Q: The target is bacterial bifunctional riboflavin kinase/FMN adenylyltransferase.

Target sequence: MAIGAFDGMHRGHQALFQKLSLNGAVAVIDKGYAVLTPGYERCIHTSYPCYFFPLQKIRHLDAKGFLDLLQKRFPSLQRVVVGYDFAFGKDRKYGIDDLEKLFHGEVIVVEEVQIDGIAVHSRTIKELLRHGDIRMANRMLGRTYSIAGSVQKGLGLGKKKLVATLNLKIKDFLLPKEGVYATWSGLGGEIFPSVTFIGKRESVDGSFSIETHIIDKKIDYPVEAVRIYFVQFLRENRKFDSFTSLKRQIESDIRMAKEIVCV

Starting binder: MSKRFRELIKKLVNDDELSEEEMMELVREFGKEFGVRIGFADKDEADKYPAEGVVYAEDPETAAEILKEALKKR

A: All structures and outcomes here are computed predictions, unverified by measurement.

Q: Imagine the binder with only E21N changed. How does its affinity compare?

A: Predicted affinity is higher, so this mutant becomes the reference, the design that further mutations build on. In helix 2, glutamate touches target N23 and hydrogen-bonds to S76, while asparagine keeps only the N23 contact. That does not explain the gain.

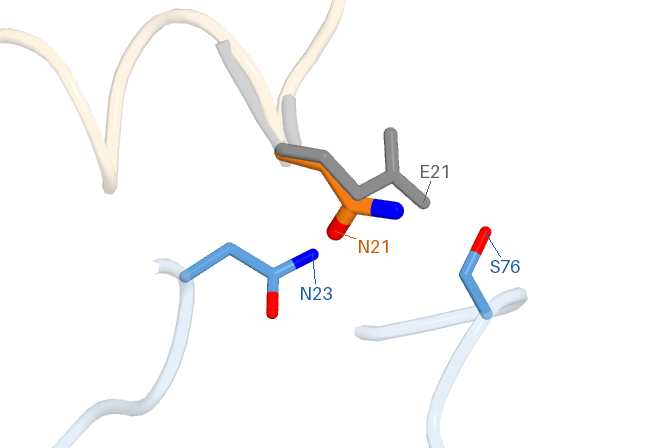
E21N near target N23 and S76, with the old side chain gray, the new one orange and target residues blue. These views use one predicted model apiece and draw its polar contacts as dashes; the discussion ignores those that don't recur across predictions.

Q: Which way does A41V shift affinity?

A: Likely far downward. This loop alanine grazes target Y40 and F52, and with valine no reliable binding arrangement emerges. The site may accommodate a branched side chain poorly.

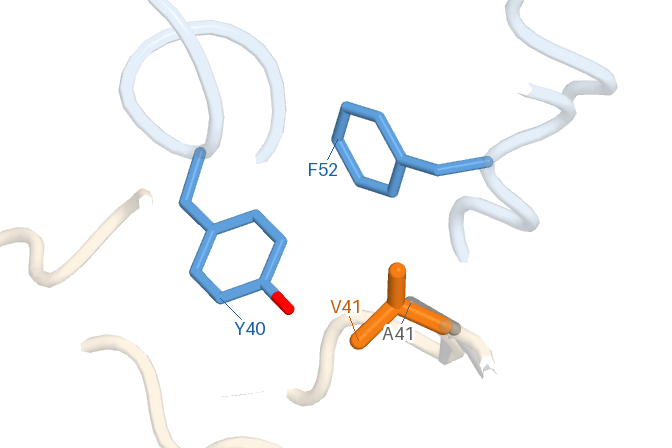
A41V beside target Y40 and F52.

Q: Is G35D likely to make the binder stickier?

A: No, likely unchanged, so the reference stays. Neither residue at this loop position keeps steady contact with the target, which may be why the charge is tolerated.

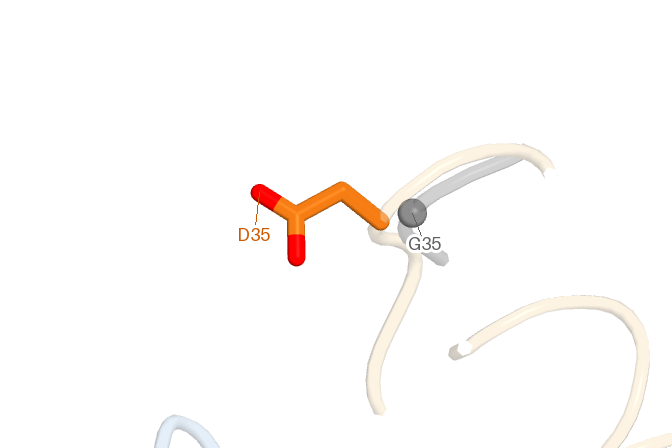
G35D, with no target residue close enough to show.

Q: How does a mutant with F40I+D44S compare?

A: Its predicted affinity is lower. Isoleucine preserves strand 1's backbone pairing with target C50 and F52 but loses phenylalanine's contact with P49. Serine replaces a salt bridge to target K57 with a hydrogen bond. Either loss could matter.

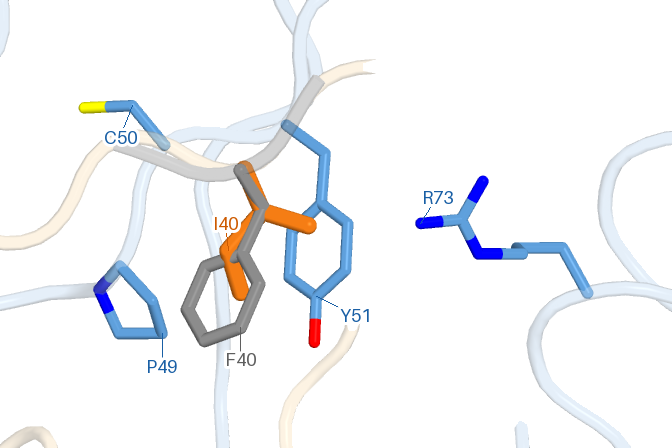
F40I with target P49, C50, Y51 and R73.

Q: In which direction does R37K move affinity?

A: Likely neither, and arginine stays. Lysine gives up the hydrogen bond to target C43's backbone but still touches C43 and bonds to T46's backbone. A long, positive hydrogen-bond donor seems sufficient.

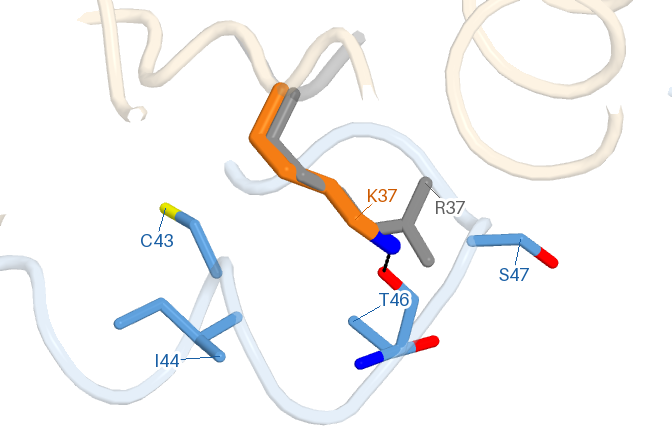
R37K among target C43, I44, T46 and S47.

Q: Does M24A+A41V+A51V make it stickier?

A: No, likely less sticky. Shortening binder M24 removes hydrophobic contact with target P49 and Y51. Binder V41 rests against target Y40 and F52, while V51 keeps alanine's partners. A41V is suspect, having hurt alone, though the contacts do not explain why this combination suffers less.

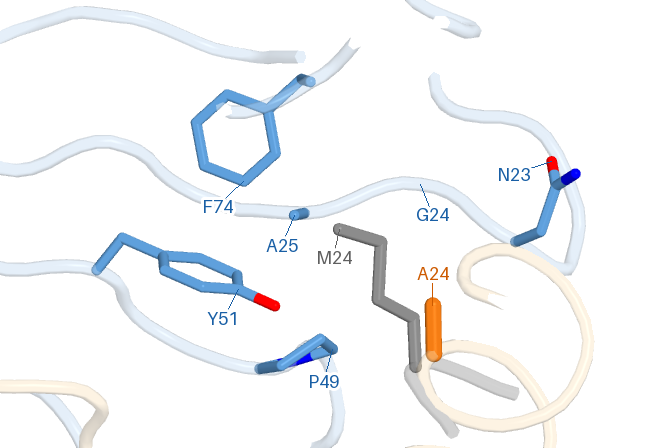
M24A near target N23, P49, Y51 and F74.

Q: Suppose the mutations are R28K+A46F+Y49F. How does affinity compare?

A: It is predicted to be lower. Binder K28 loses arginine's contact with target L22, and F49 lacks the hydroxyl to hydrogen-bond with target D30. Despite its size, binder F46 only skims target Y40, apparently offering little compensation.

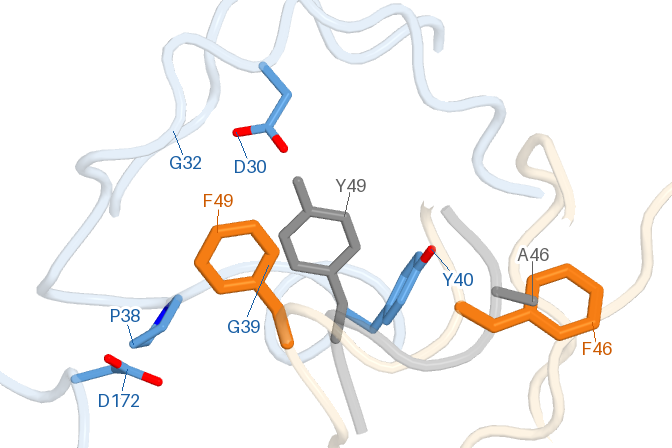
Y49F and A46F with target D30, G32, G39 and Y40.

Q: Where does E20N+N21M+R28D send affinity?

A: Likely sharply downward, with no dependable bound structure. The mutant removes the charge that pairs with target R73 and puts a short acid where arginine lies along target L22, S47 and Y48. The individual effects cannot be separated.

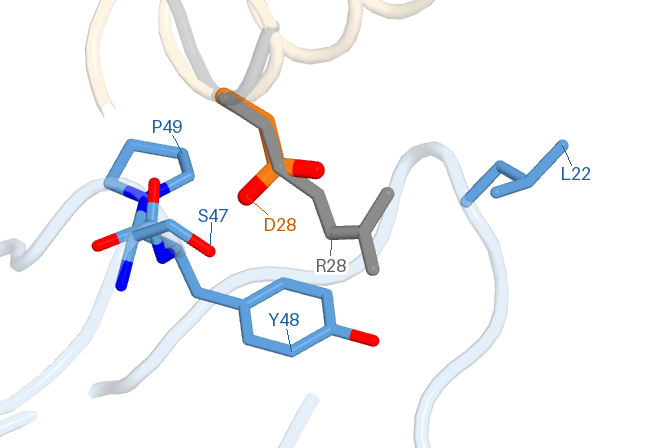
R28D overlaid on the earlier design's pose, near target L22, S47, Y48 and P49.

Q: Would E25V+A46Y+P50L give a stickier binder?

A: No, likely a less sticky one. Binder V25 gains packing against target L22 and N23, Y46 only brushes target Y40, and L50 has no lasting contact. These contacts do not explain the drop, though losing proline may loosen the loop.

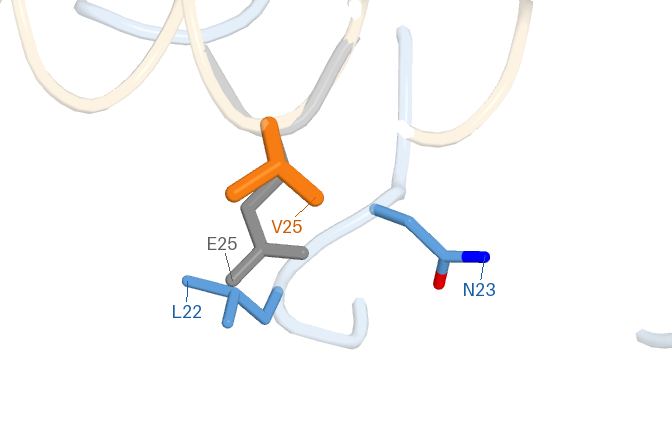
E25V beside target L22 and N23.

Q: How does R37G+E45T+A46Q stand against the reference?

A: Lower in predicted affinity. Glycine loses arginine's hydrogen bonds to the target backbone at C43 and T46, and threonine loses the salt bridge to target K57. A new backbone hydrogen bond from binder Q46 to target Y40 apparently cannot compensate.

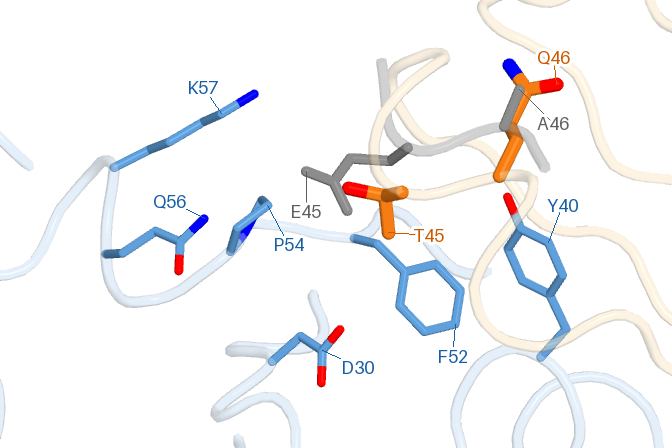
E45T and A46Q near target Y40, F52, P54 and K57.

Q: What shift do you predict for N21E+G39A?

A: Affinity likely rises, making this the reference. Binder E21 regains its hydrogen bond to target S76, and A39 settles against target Y40 and F52, although binder E45 loses its salt bridge. With position 21 restored, only G39A separates this mutant from the start, so it accounts for the gain over that design. Its methyl probably fills a small gap beside the aromatic rings.

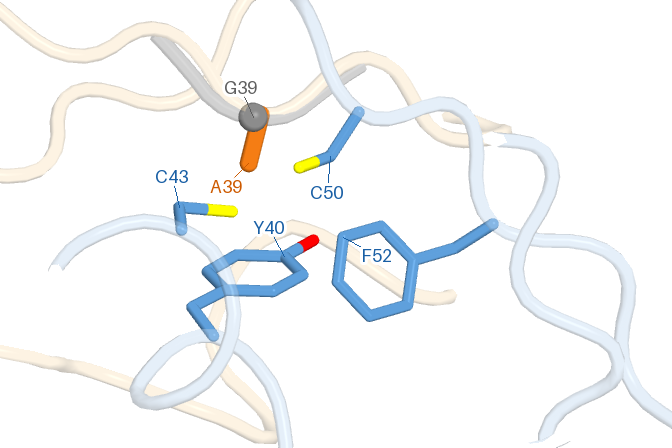
G39A among target Y40, C43, C50 and F52.

Q: Is G31A+A51V+P60D likely to add stickiness?

A: Yes, it is likely stickier and becomes the reference. Binder A31 and neighboring K32 now pack against target S47, and alanine may also steady helix 2. Binder V51 retains contact with target Y40 and E41, while D60 grazes target Y51 and R73. The gain comes despite lost polar bonds to target R73 and S76, and no single mutation can be credited.

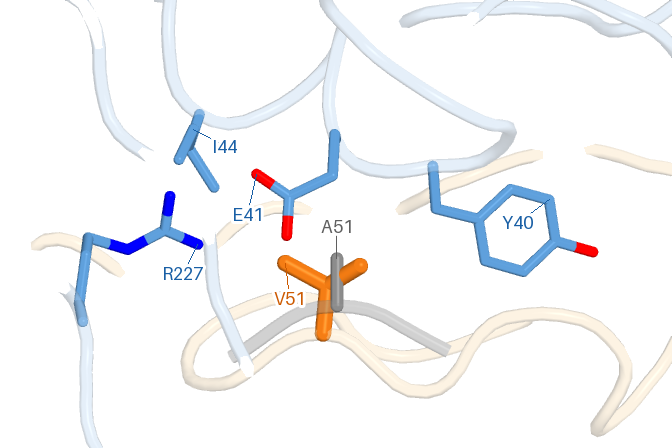
A51V with target Y40, E41, I44 and R227.

Q: Picture the reference with I38W+F40V+A41F. How does it compare?

A: Predicted affinity is much lower. Binder W38 contacts target P49 and pairs with C50's backbone, but binder V40 loses P49. Binder F41 presses against target Y40 and F52, and binder D44 loses its salt bridge to target K57. Added bulk may displace the loop, so new contacts need not help.

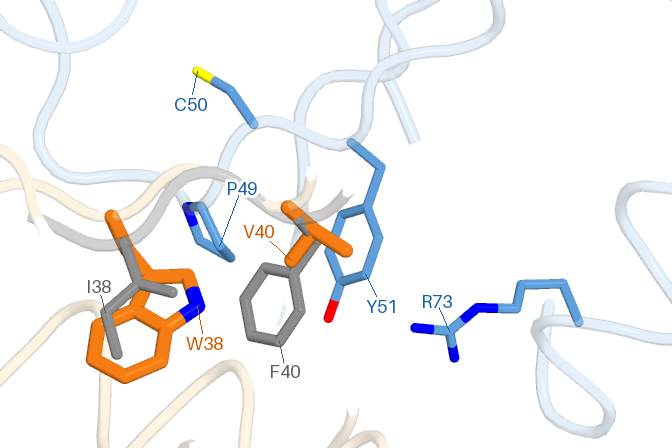
F40V and I38W near target P49, C50, Y51 and R73.

Q: Which way does affinity go with E21K+F40M+D42N?

A: Likely downward. Methionine keeps the backbone pairing but, like isoleucine and valine, misses target P49. Neutral asparagine forfeits a salt bridge to target K57. Lysine's new hydrogen bond to target Q78 seems insufficient to offset these losses.

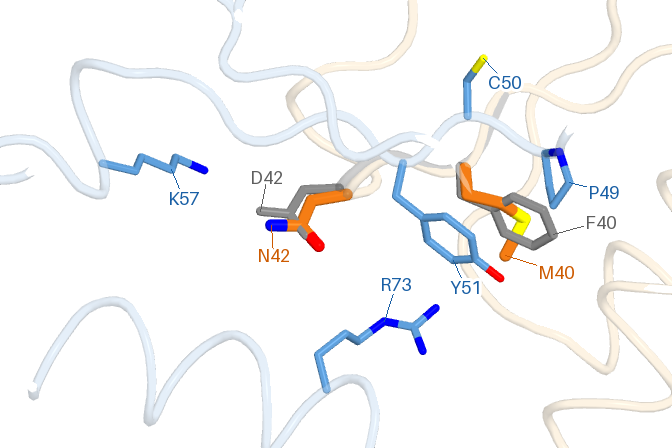
F40M and D42N with target P49, Y51 and K57.

Q: Is the binder stickier with M24A+V55N+Y56L?

A: No, likely about the same, so the reference holds. Binder L56 still contacts target Y40, and position 55 stays off the interface. Alanine sheds most of methionine's packing, including target A25, Y51 and F74. That packing may be dispensable, or the other mutations may compensate.

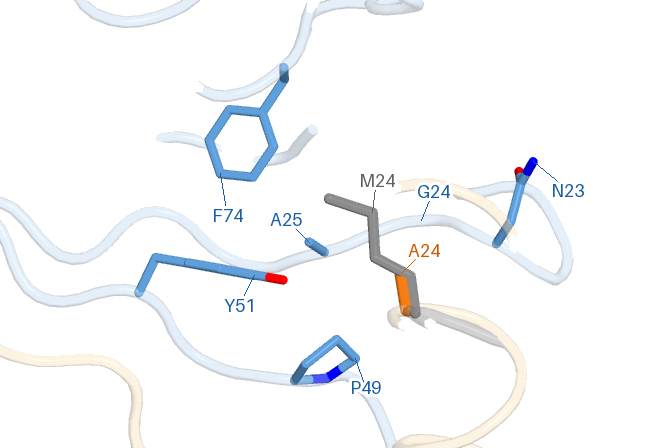
M24A beside target N23, A25, P49, Y51 and F74.

Q: How would a version carrying R28M+R37A compare?

A: Its expected affinity is far lower. Methionine preserves packing against target L22, S47 and Y48 but loses the hydrogen bond to Y48. Alanine cannot replace the bonds to the target backbone at C43 and T46. This suggests that one or both arginines matter for their polar tips.

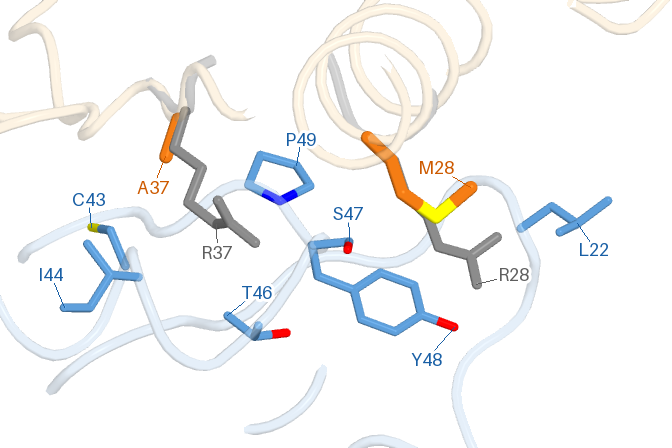
R28M and R37A with target L22, C43, T46 and Y48.

Q: In which direction does E25P+A31L push affinity?

A: Likely steeply downward. Both positions keep their target partners, N23 and S47, but binder E21, K32 and F40 lose contacts. Proline may distort helix 2, and leucine may be too bulky where alanine fits.

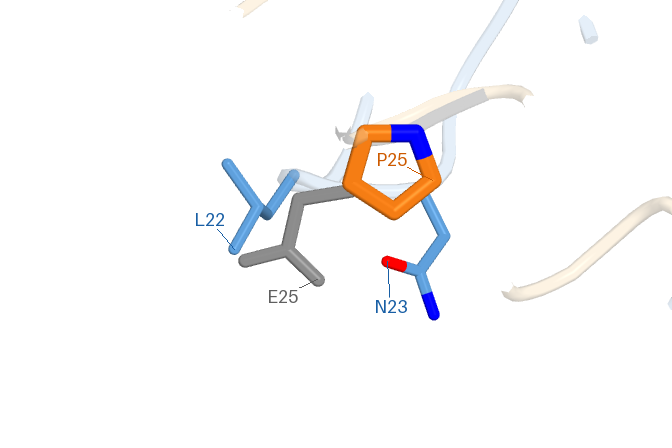
E25P near target L22 and N23.

Q: Should R28K+A41T make it stickier?

A: No, likely less sticky. Lysine hydrogen-bonds to target Y48 and L22's backbone, and threonine to target Y40, while binder M24 loses contact with target N23. The contacts offer no clear explanation, but threonine is branched like valine and may be similarly awkward at position 41.

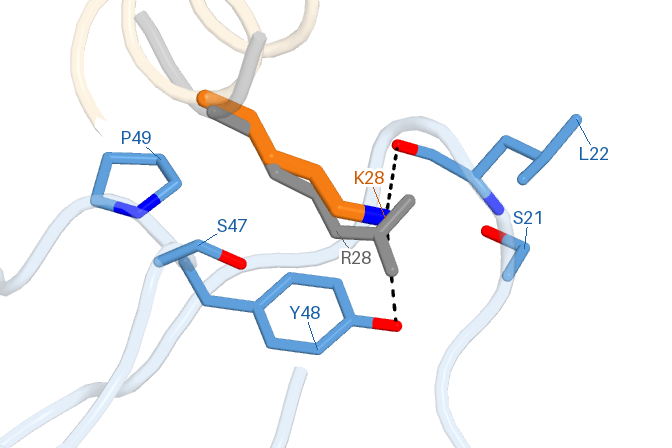
R28K among target L22, S47, Y48 and P49.

Q: Which design comes out best overall?

A: The one carrying G31A+G39A+A51V+P60D, which is predicted to bind far better than the start.

Final sequence: MSKRFRELIKKLVNDDELSEEEMMELVREFAKEFGVRIAFADKDEADKYPVEGVVYAEDDETAAEILKEALKKR

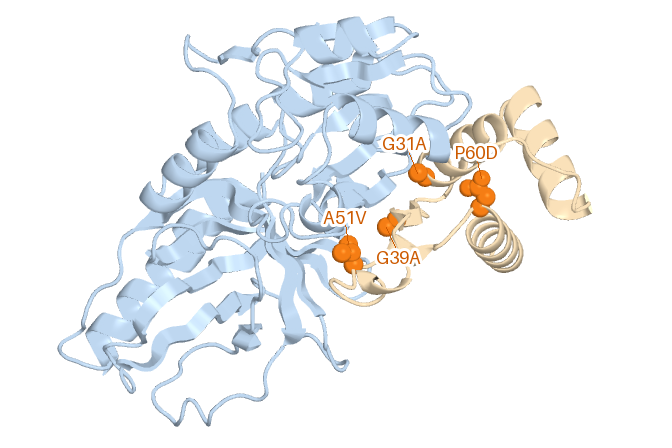
The final complex, with the target pale blue, the binder pale orange and side chains that differ from the start as orange spheres.

Q: What does this target want from a binder?

A: The predictions favor a strand paired with the target backbone at C50 and F52. On that strand, they favor alanine at 39 against target Y40 and F52, and a long, positive donor at 37 reaching target T46's backbone. Phenylalanine at 40 spans target P49 and Y51 and seems preferred, though its replacements all come with other mutations.

Around the strand, they favor an unbroken helix 2, with arginine at 28 along target L22, S47 and Y48 and a small residue at 31. The favored design also keeps acids at 42 and 44 facing target K57, and hydrophobic side chains at 51, 54 and 56 around target Y40. The predictions argue against enlarging binder A41, putting proline in helix 2, or removing the polar tips at both 28 and 37.